User: The target is U6 snRNA-associated Sm-like protein LSm1 from Fagales: MSWAGSADMYLCTSLANYLDKKVLLQLRDGRMLIGVLRSFDQFANAVLQGAYERIIVGNLYCDMRLGLYVVRGENILLTGELDLESEEVLPQHMTRVSEPEIKRAQKAEKEAAVLQRSIRKRFDFLDLE

The starting antibody Fv, numbered sequentially along each chain, is: VH: EVQLQQSGAELVKAGASVKLSCPASGLTFTKNIMHWVKQRPEQGLEWIGRIVPSKGSTKFDPKFQGKATITADTSSNTAYLQLSSLTSEDTAVYYCARTLHGSMDYWGQGTTLTVSS VL: DIQMTQSSSSFSVSLGDRVTITCKATEDLDFRLAWYQQKPGSAPRLLISGIDDLQTGVPSRFSGSGSGKDYTLSITSLQTEDVATYYCQQYNGTHRTFGGGTKLEIK

Co-folded model of the target and the binder:
């Protein structure tokens, strides 16, 4: 019996159900990858075909393609199957932007949240007068 | 192994209808999208439309609205293309193809339809 | 809807040549472009998806590139078995559109 650990064995069993299906993988670093699961090994390392990462900020999105991509099993948190028809349509309500643009939007969103927190601290200070 | 085993050649009179079949094997039929593509002799490829077998929902190229009907039978893992009011312009090879991730990675061998007057 | 134009309908080529086939879309496809090869009497065969992702079993002399509205398929060191018609296809959304095709013929 392999020393891959029970988590790795459970993930491998789950991955077998997704062979040759379009999947979404949630990674430990926060990334979400979409692609077709073509193979995996006993350590749950997975090969995705046509892989891309989707980043969404408000009404903006960017799909950053990865192509044929190997994901280390230790980095996979969740595996989900995508609805093929919904995936075809999803970008129509959103604005596609470039990778630099989506990263700028992410930074701006983070900075706006920090600023709003700073304003609340000033207001709280004045109220306590 | 994914296989799309299309029905055999058809010779049909103008004005009639025909139903072409595309049985699929080696795949989870309800987890794929099935497409139909037309190719007239010595011509390019024309997308007709597609069906999502799990839902029965279809979409067509406007050129084929009213001409083509696409159905799927999940119990037999078969997609169908029905063409109505046949004319000589419908003489072509008709391919079925599947998509899982946008591109058509598996194609049937094609069904030759000949429309006689 | 998205239109696809392949500017050359045919090329006369020599064995060993580098061949470049172009395809232009009326809209930015992001990465959602595919290339197919079709030999006479056969169904089309997917060569490349996602602009540059070679399919399993496709020789490495094939490559794809492009961005925005302009895309290319390249064949280095052309072989006799590469004599075929090549189609680009957009899959940006539900609708599919093929280019008109580019036929390669050996001189």
């Amino acid at each position: 019996m392999s020393w891959a650990g029970s988590a790795d064995m459970y993930l491998c069993t789950s991955l077998a159900n997704y062979l040759d299906k379009k999947v979404l993988l949630q990674l430990r670093d926060g990334r979400m990858l979409i692609g077709v699961l073509r193979s995996f090994d006993q350590f749950a390392n997975a090969v995705l075909q046509g892989a891309y990462e989707r980043i969404i900020v408000g009404n903006l999105y960017c799909d950053m393609r990865l192509g044929l991509y190997v994901v280390r099993g230790e980095n996979i948190l969740l595996t989900g199957e995508l609805d093929l028809e919904s995936e075809e349509v999803l970008p129509q309500h959103m604005t596609r932007v470039s990778e630099p643009e989506i990263k700028r939007a992410q930074k701006a969103e983070k900075e706006a949240a920090v600023l709003q927190r700073s304003i609340r601290k000033r207001f709280d200070f004045l109220d306590l007068e | 192994e994914v296989q799309l085993q299309q029905s055999g050649a058809e010779l049909v009179k103008a004005g009639a209808s025909v139903k072409l079949s595309c049985p699929a094997s080696g795949l989870t039929f309800t987890k794929n999208i099935m497409h139909w593509v037309k190719q007239r002799p010595e011509q390019g490829l024309e997308w007709i439309g597609r069906i999502v077998p799990s839902k029965g929902s279809t979409k067509f190229d406007p050129k084929f609205q009213g001409k083509a009907t696409i159905t799927a039978d999940t119990s037999s893992n078969t997609a169908y293309l029905q063409l109505s009011s046949l004319t000589s312009e419908d003489t072509a090879v008709y391919y079925c193809a599947r998509t899982l991730h946008g591109s058509m990675d598996y194609w049937g061998q094609g069904t030759t339809l000949t429309v006689s007057s | 809807d998205i239109q696809m134009t392949q500017s050359s309908s045919s090329f006369s080529v020599s064995l060993g040549d580098r061949v470049t086939i172009t395809c232009k879309a009326t809209e930015d496809l992001d990465f959602r472009l595919a290339w197919y090869q079709q030999k006479p009497g056969s169904a089309p065969r997917l060569l490349i998806s996602g602009i540059d992702d070679l399919q399993t079993g496709v020789p490495s002399r094939f490559s794809g590139s492009g961005s925005g509205k302009d895309y290319t398929l390249s064949i280095t060191s052309l072989q006799t078995e590469d004599v075929a018609t090549y189609y680009c296809q957009q899959y940006n959304g539900t609708h599919r559109t093929f280019g008109g095709g580019t036929k390669l013929e050996i001189k």

Expert: All structures and binding changes here are computational predictions, not experimental observations.

User: What do HC S57->N and LC D30->E, F31->M and G93->R do? Respectively, the original residues hydrogen-bond to target E85, salt-bridge target R96, pack against target Y52, D63 and R65, and graze target E88.

Expert: Predicted affinity decreases sharply. No reliable pose emerges, so the cause is unclear.

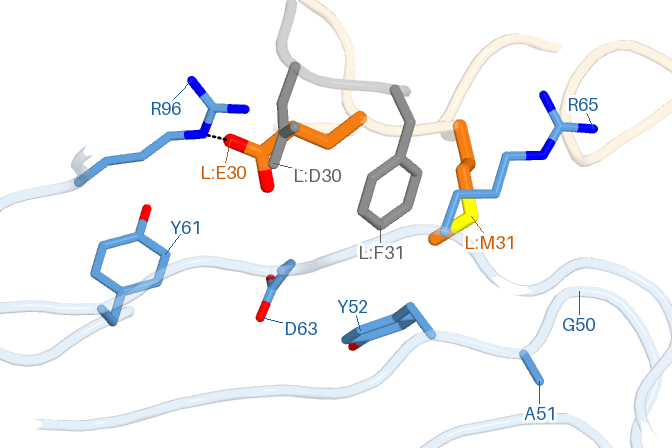
LC F31->M and D30->E near target Y52, D63, R65 and R96, with old side chains gray, new ones orange and target residues blue. Each close-up shows one of several predicted models, with close polar atoms joined by dashes; some don't hold up in repeat predictions, and the text doesn't count them.

User: What about HC K31->R and H101->Y? K31 salt-bridges target E81; H101 contacts target K22, V36, G50 and Y52, with two hydrogen bonds.

Expert: This design ranks worse. HC R31 sits beside the like-charged target K21, and HC Y101 only packs against target K22. Repulsion and lost hydrogen bonds may both contribute.

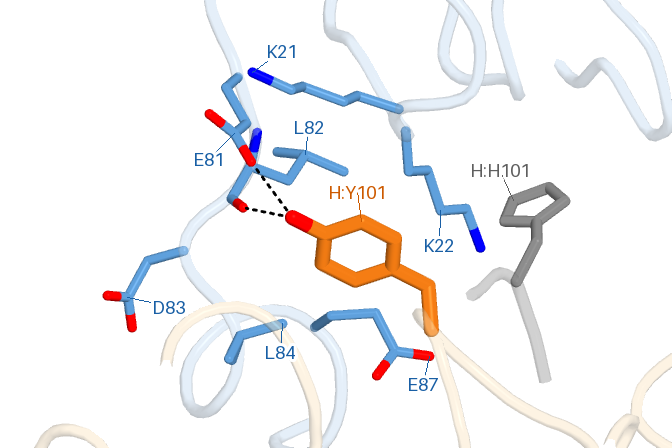
HC H101->Y near target K21, K22 and L84.

User: Suppose HC H101->Y comes with LC T94->L, replacing a hydrogen-bond partner of target E88?

Expert: The modelled interface deteriorates severely, with no dependable pose. Leucine cannot reproduce threonine's side-chain hydrogen bond, which may compound the histidine's loss.

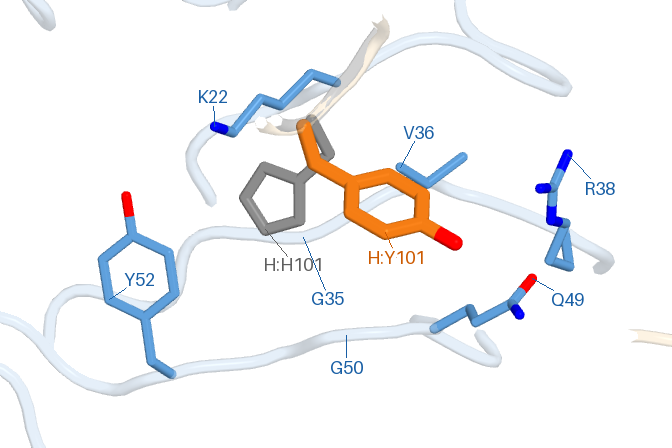
HC H101->Y near target K22, V36 and Y52.

User: And HC R50->N with LC F31->L? The arginine salt-bridges target E85 and E88; the phenylalanine lies against target Y52, D63 and R65.

Expert: The pair is predicted to be strongly deleterious, and its placement is uncertain. Losing either the charge or the ring could be responsible.

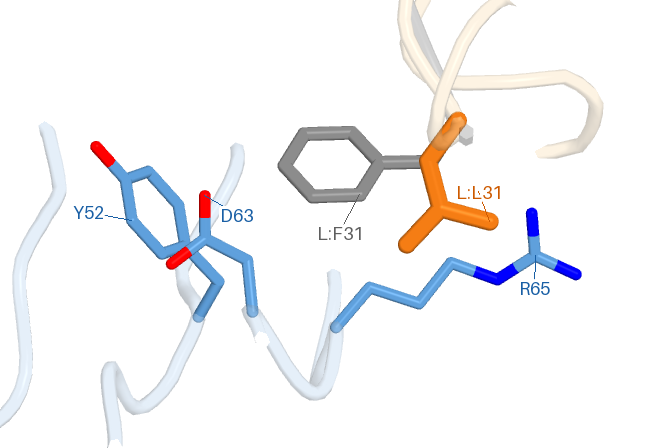
LC F31->L overlaid on the earlier pose, beside target Y52, D63 and R65.

User: How do HC K31->Q and D105->S fare? The lysine pairs with target E81, while the aspartate has no stable contact.

Expert: They are predicted to diminish binding. HC Q31 touches target K21 instead, HC S105 makes no lasting contact, and HC H101 loses target K22. Those lost polar interactions may explain it.

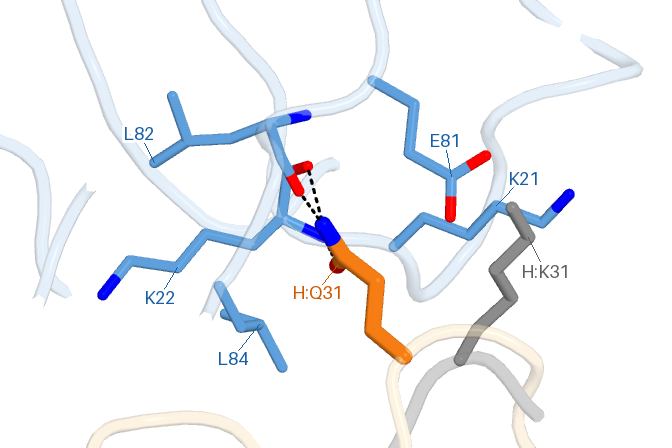
HC K31->Q near target K21, K22 and E81.

User: What happens with HC K31->L, K55->T and L100->I plus LC D30->G? K31 pairs with target E81, K55 with target D83 and E85, and D30 with target R96. L100 touches target K21, V36 and L84.

Expert: The design ranks far worse and cannot be placed reliably. Removing three salt-bridging side chains together is plausibly costly.

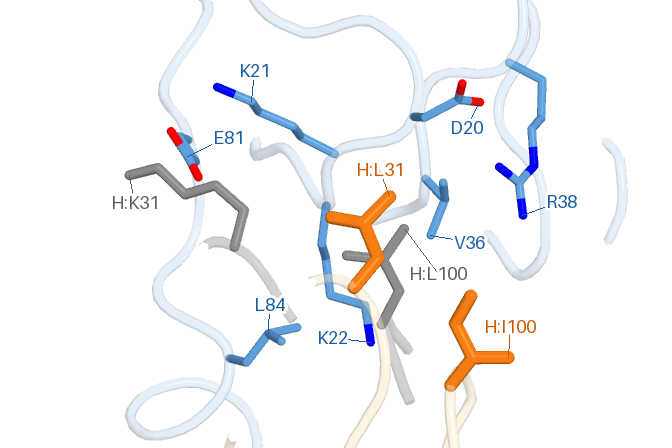
HC L100->I and K31->L near target K21, V36, E81 and L84.

User: Consider HC K55->E and H101->F, at the contacts with target D83 and E85, and with target K22, V36, G50 and Y52.

Expert: Predicted affinity decreases steeply, without a credible pose. Glutamate probably repels the acidic pair, and phenylalanine lacks histidine's hydrogen-bonding nitrogens.

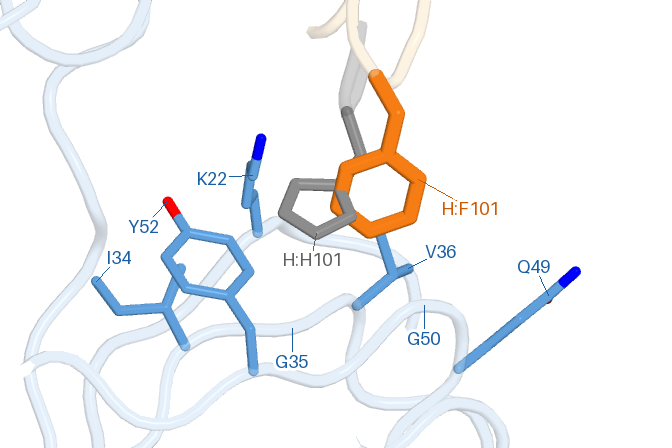
HC H101->F near target K22, V36 and Y52.

User: What of HC V52->K, R98->H and L100->Y with LC R96->Q? V52 touches target E85, R98 has no steady partner, L100 meets target K21, V36 and L84, and LC R96 salt-bridges target E88.

Expert: These mutations are predicted to diminish binding greatly. The pose is unresolved, though crowding and a missing salt bridge are possible causes.

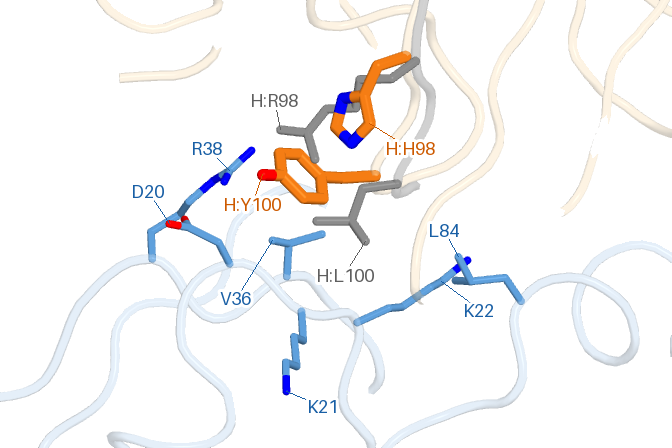
HC L100->Y and R98->H overlaid on the earlier pose, near target K21, V36 and L84.

User: And HC I33->E and V52->I with LC F31->A and D53->T? In order, the originals touch target L84 and E88; E85; Y52, D63 and R65; and, faintly, G50.

Expert: It ranks much worse, with no trustworthy pose. Placing an acid near target E88 and removing the aromatic ring may both hurt.

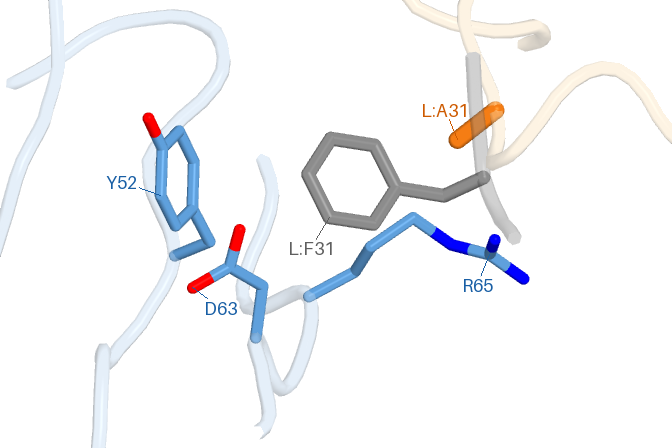
LC F31->A beside target Y52, D63 and R65.

User: What about LC D28->W, D53->Q, Q55->Y and N92->L? D28 salt-bridges target R96, D53 and Q55 graze target G50 and Q49, and N92 has no stable contact.

Expert: The modelled interface improves, and all four mutations enter the baseline. The pose shifts: LC W28 packs against target S98 and makes a backbone hydrogen bond to target R96. LC Q53 meets target R65, LC L92 meets target L90 and R96, and LC Y55 has no steady partner. HC H101 gains a hydrogen bond to target E87, while HC K31 loses target E81. Added packing probably outweighs the lost salt bridges, although no mutation is isolated.

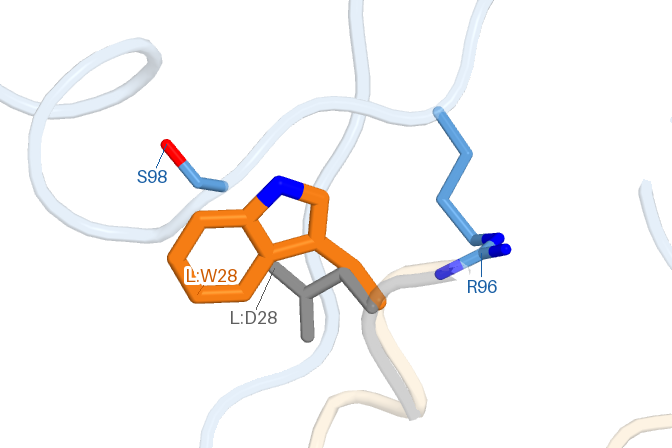
LC D28->W beside target R96 and S98, with the old binder overlaid on the new pose.

User: From there, what do LC W28->F and D30->T do? The tryptophan contacts target R96 and S98; the aspartate salt-bridges target R96 but lies against the like-charged target D63.

Expert: They are predicted to boost binding, and both join the baseline. LC F28 keeps those contacts and adds target V97, while LC T30 packs against target D63 and R96. LC R32 and T94 gain hydrogen bonds to target Y52 and E88, respectively. A neutral residue may suit the spot between opposite charges, and the smaller ring may fit better.

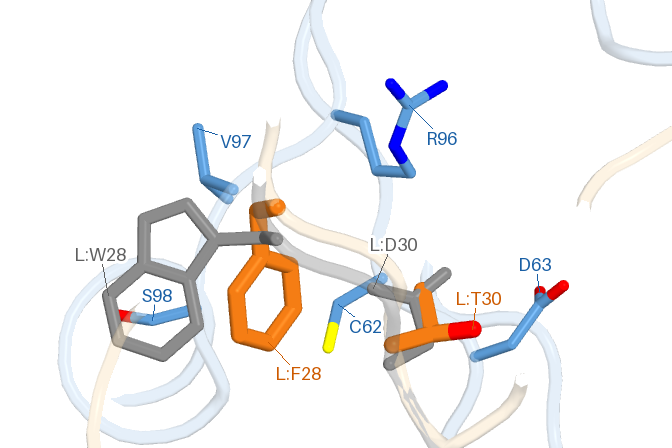
LC W28->F and D30->T near target D63, R96, V97 and S98.

User: How about HC R50->Q and LC F28->R? The arginine now salt-bridges target E88, and the phenylalanine lies along target R96, V97 and S98.

Expert: Predicted affinity decreases markedly, and no convincing pose forms. A salt-bridging charge disappears, and the new arginine might repel target R96.

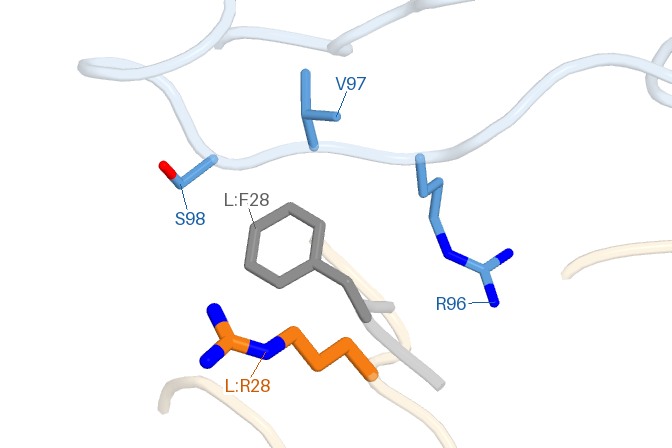
LC F28->R beside target R96, V97 and S98.

User: And LC T30->E with F31->W? The threonine touches target D63 and R96; the phenylalanine touches target Y52, D63 and R65.

Expert: The combination is predicted to be deleterious. LC E30 hydrogen-bonds to target D63's backbone but brings negative charge back beside it. LC W31 adds target M64, while HC H101 loses target K22 and V36, and HC V52 loses target L84. Repulsion or extra bulk may unsettle the heavy chain's fit.

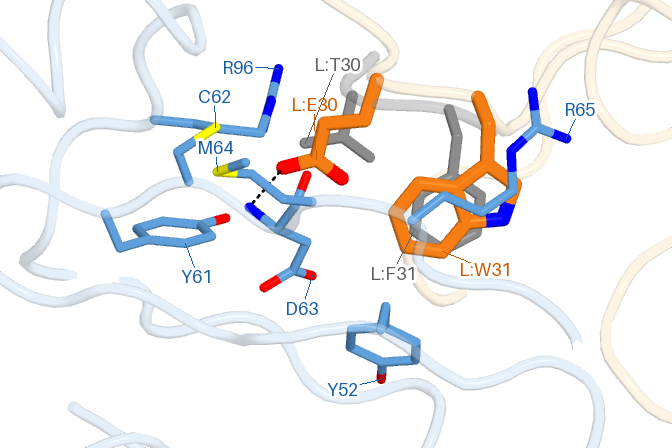
LC F31->W and T30->E near target Y52, D63, M64, R65 and R96.

User: What follows from HC I33->F and K55->L with LC T30->K and F31->Y? In order, the originals contact target L84; D83 and E85; D63 and R96; and Y52, D63 and R65.

Expert: The design ranks far worse, with its pose undetermined. Leucine cannot keep the salt bridges, and the larger side chains may crowd the interface.

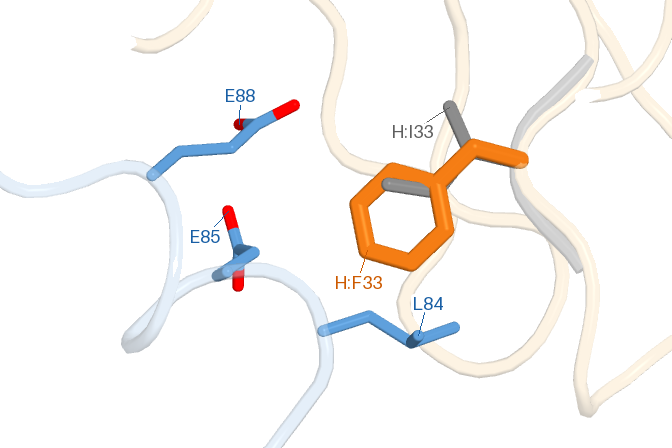
HC I33->F overlaid on the earlier pose, near target L84, E85 and E88.

User: What about LC F28->Y, I51->Q, D52->W and T94->R? F28 lines target R96 through S98, I51 grazes target R65, D52 salt-bridges it, and T94 hydrogen-bonds to target E88.

Expert: The modelled interface deteriorates substantially. LC Y28 preserves the contacts, LC Q51 has no stable partner, LC W52 merely packs against target R65, and LC R94 salt-bridges target E88. HC H101 loses target E87 and its packing against target K22. The new salt bridge apparently cannot offset these losses.

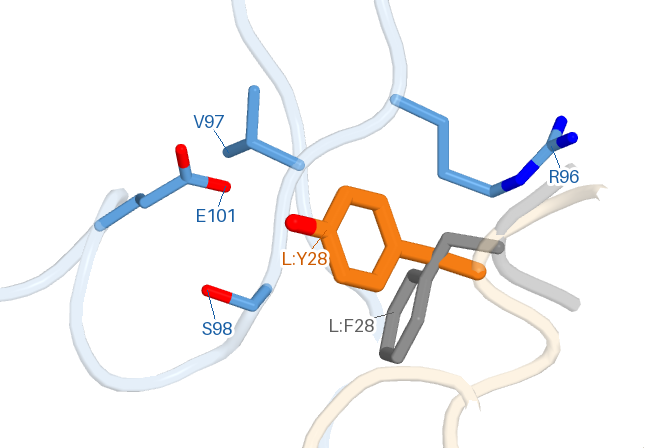
LC F28->Y near target R96, V97 and S98.

User: And HC T99->S with LC G93->R? The threonine has no steady contact, and the glycine just brushes target E88 and L90.

Expert: They are predicted to be highly deleterious, leaving no reliable pose. The original contacts do not explain this. Both designs containing LC G93->R fare badly, so the loop may need glycine's small size or flexibility.

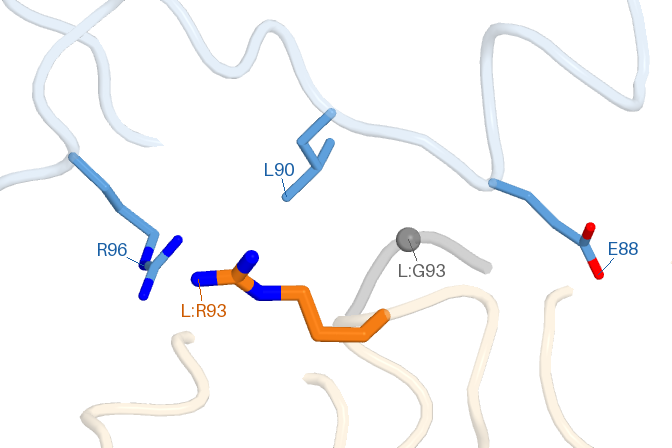
LC G93->R near target E88, L90 and R96.

User: Which design is best overall, and what does this target want?

Expert: The best carries LC D28->F, D30->T, D53->Q, Q55->Y and N92->L. It ranks far better than the start, with moderate confidence in its modelled interface.

Its sequence is: VH: EVQLQQSGAELVKAGASVKLSCPASGLTFTKNIMHWVKQRPEQGLEWIGRIVPSKGSTKFDPKFQGKATITADTSSNTAYLQLSSLTSEDTAVYYCARTLHGSMDYWGQGTTLTVSS VL: DIQMTQSSSSFSVSLGDRVTITCKATEFLTFRLAWYQQKPGSAPRLLISGIDQLYTGVPSRFSGSGSGKDYTLSITSLQTEDVATYYCQQYLGTHRTFGGGTKLEIK

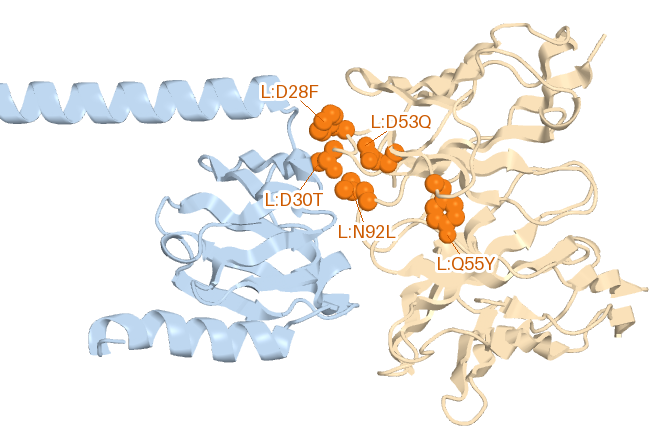
The whole final complex, with the target pale blue, the binder pale orange and side chains differing from the start as orange spheres.

The predictions favor positive charges at HC R50 and K55 facing target D83, E85 and E88, with hydroxyls at HC S57 and LC T94 for hydrogen bonding. They favor compact hydrophobes at HC I33 and V52 against target L84, and HC H101 between target K22, V36 and E87.

Around target Y52, D63 and R65, they favor aromatic LC F31, basic LC R32, acidic LC D52 and neutral LC Q53. Along target L90 and R96 through S98, they favor packing by LC F28 and L92, with small, uncharged LC T30 between target D63 and R96.

They disfavor removing HC R50's or K55's charge, placing acids beside target acids, putting tyrosine or phenylalanine at HC 101, and replacing LC F31 or G93. Because the mutations come in groups, each individual preference remains an inference.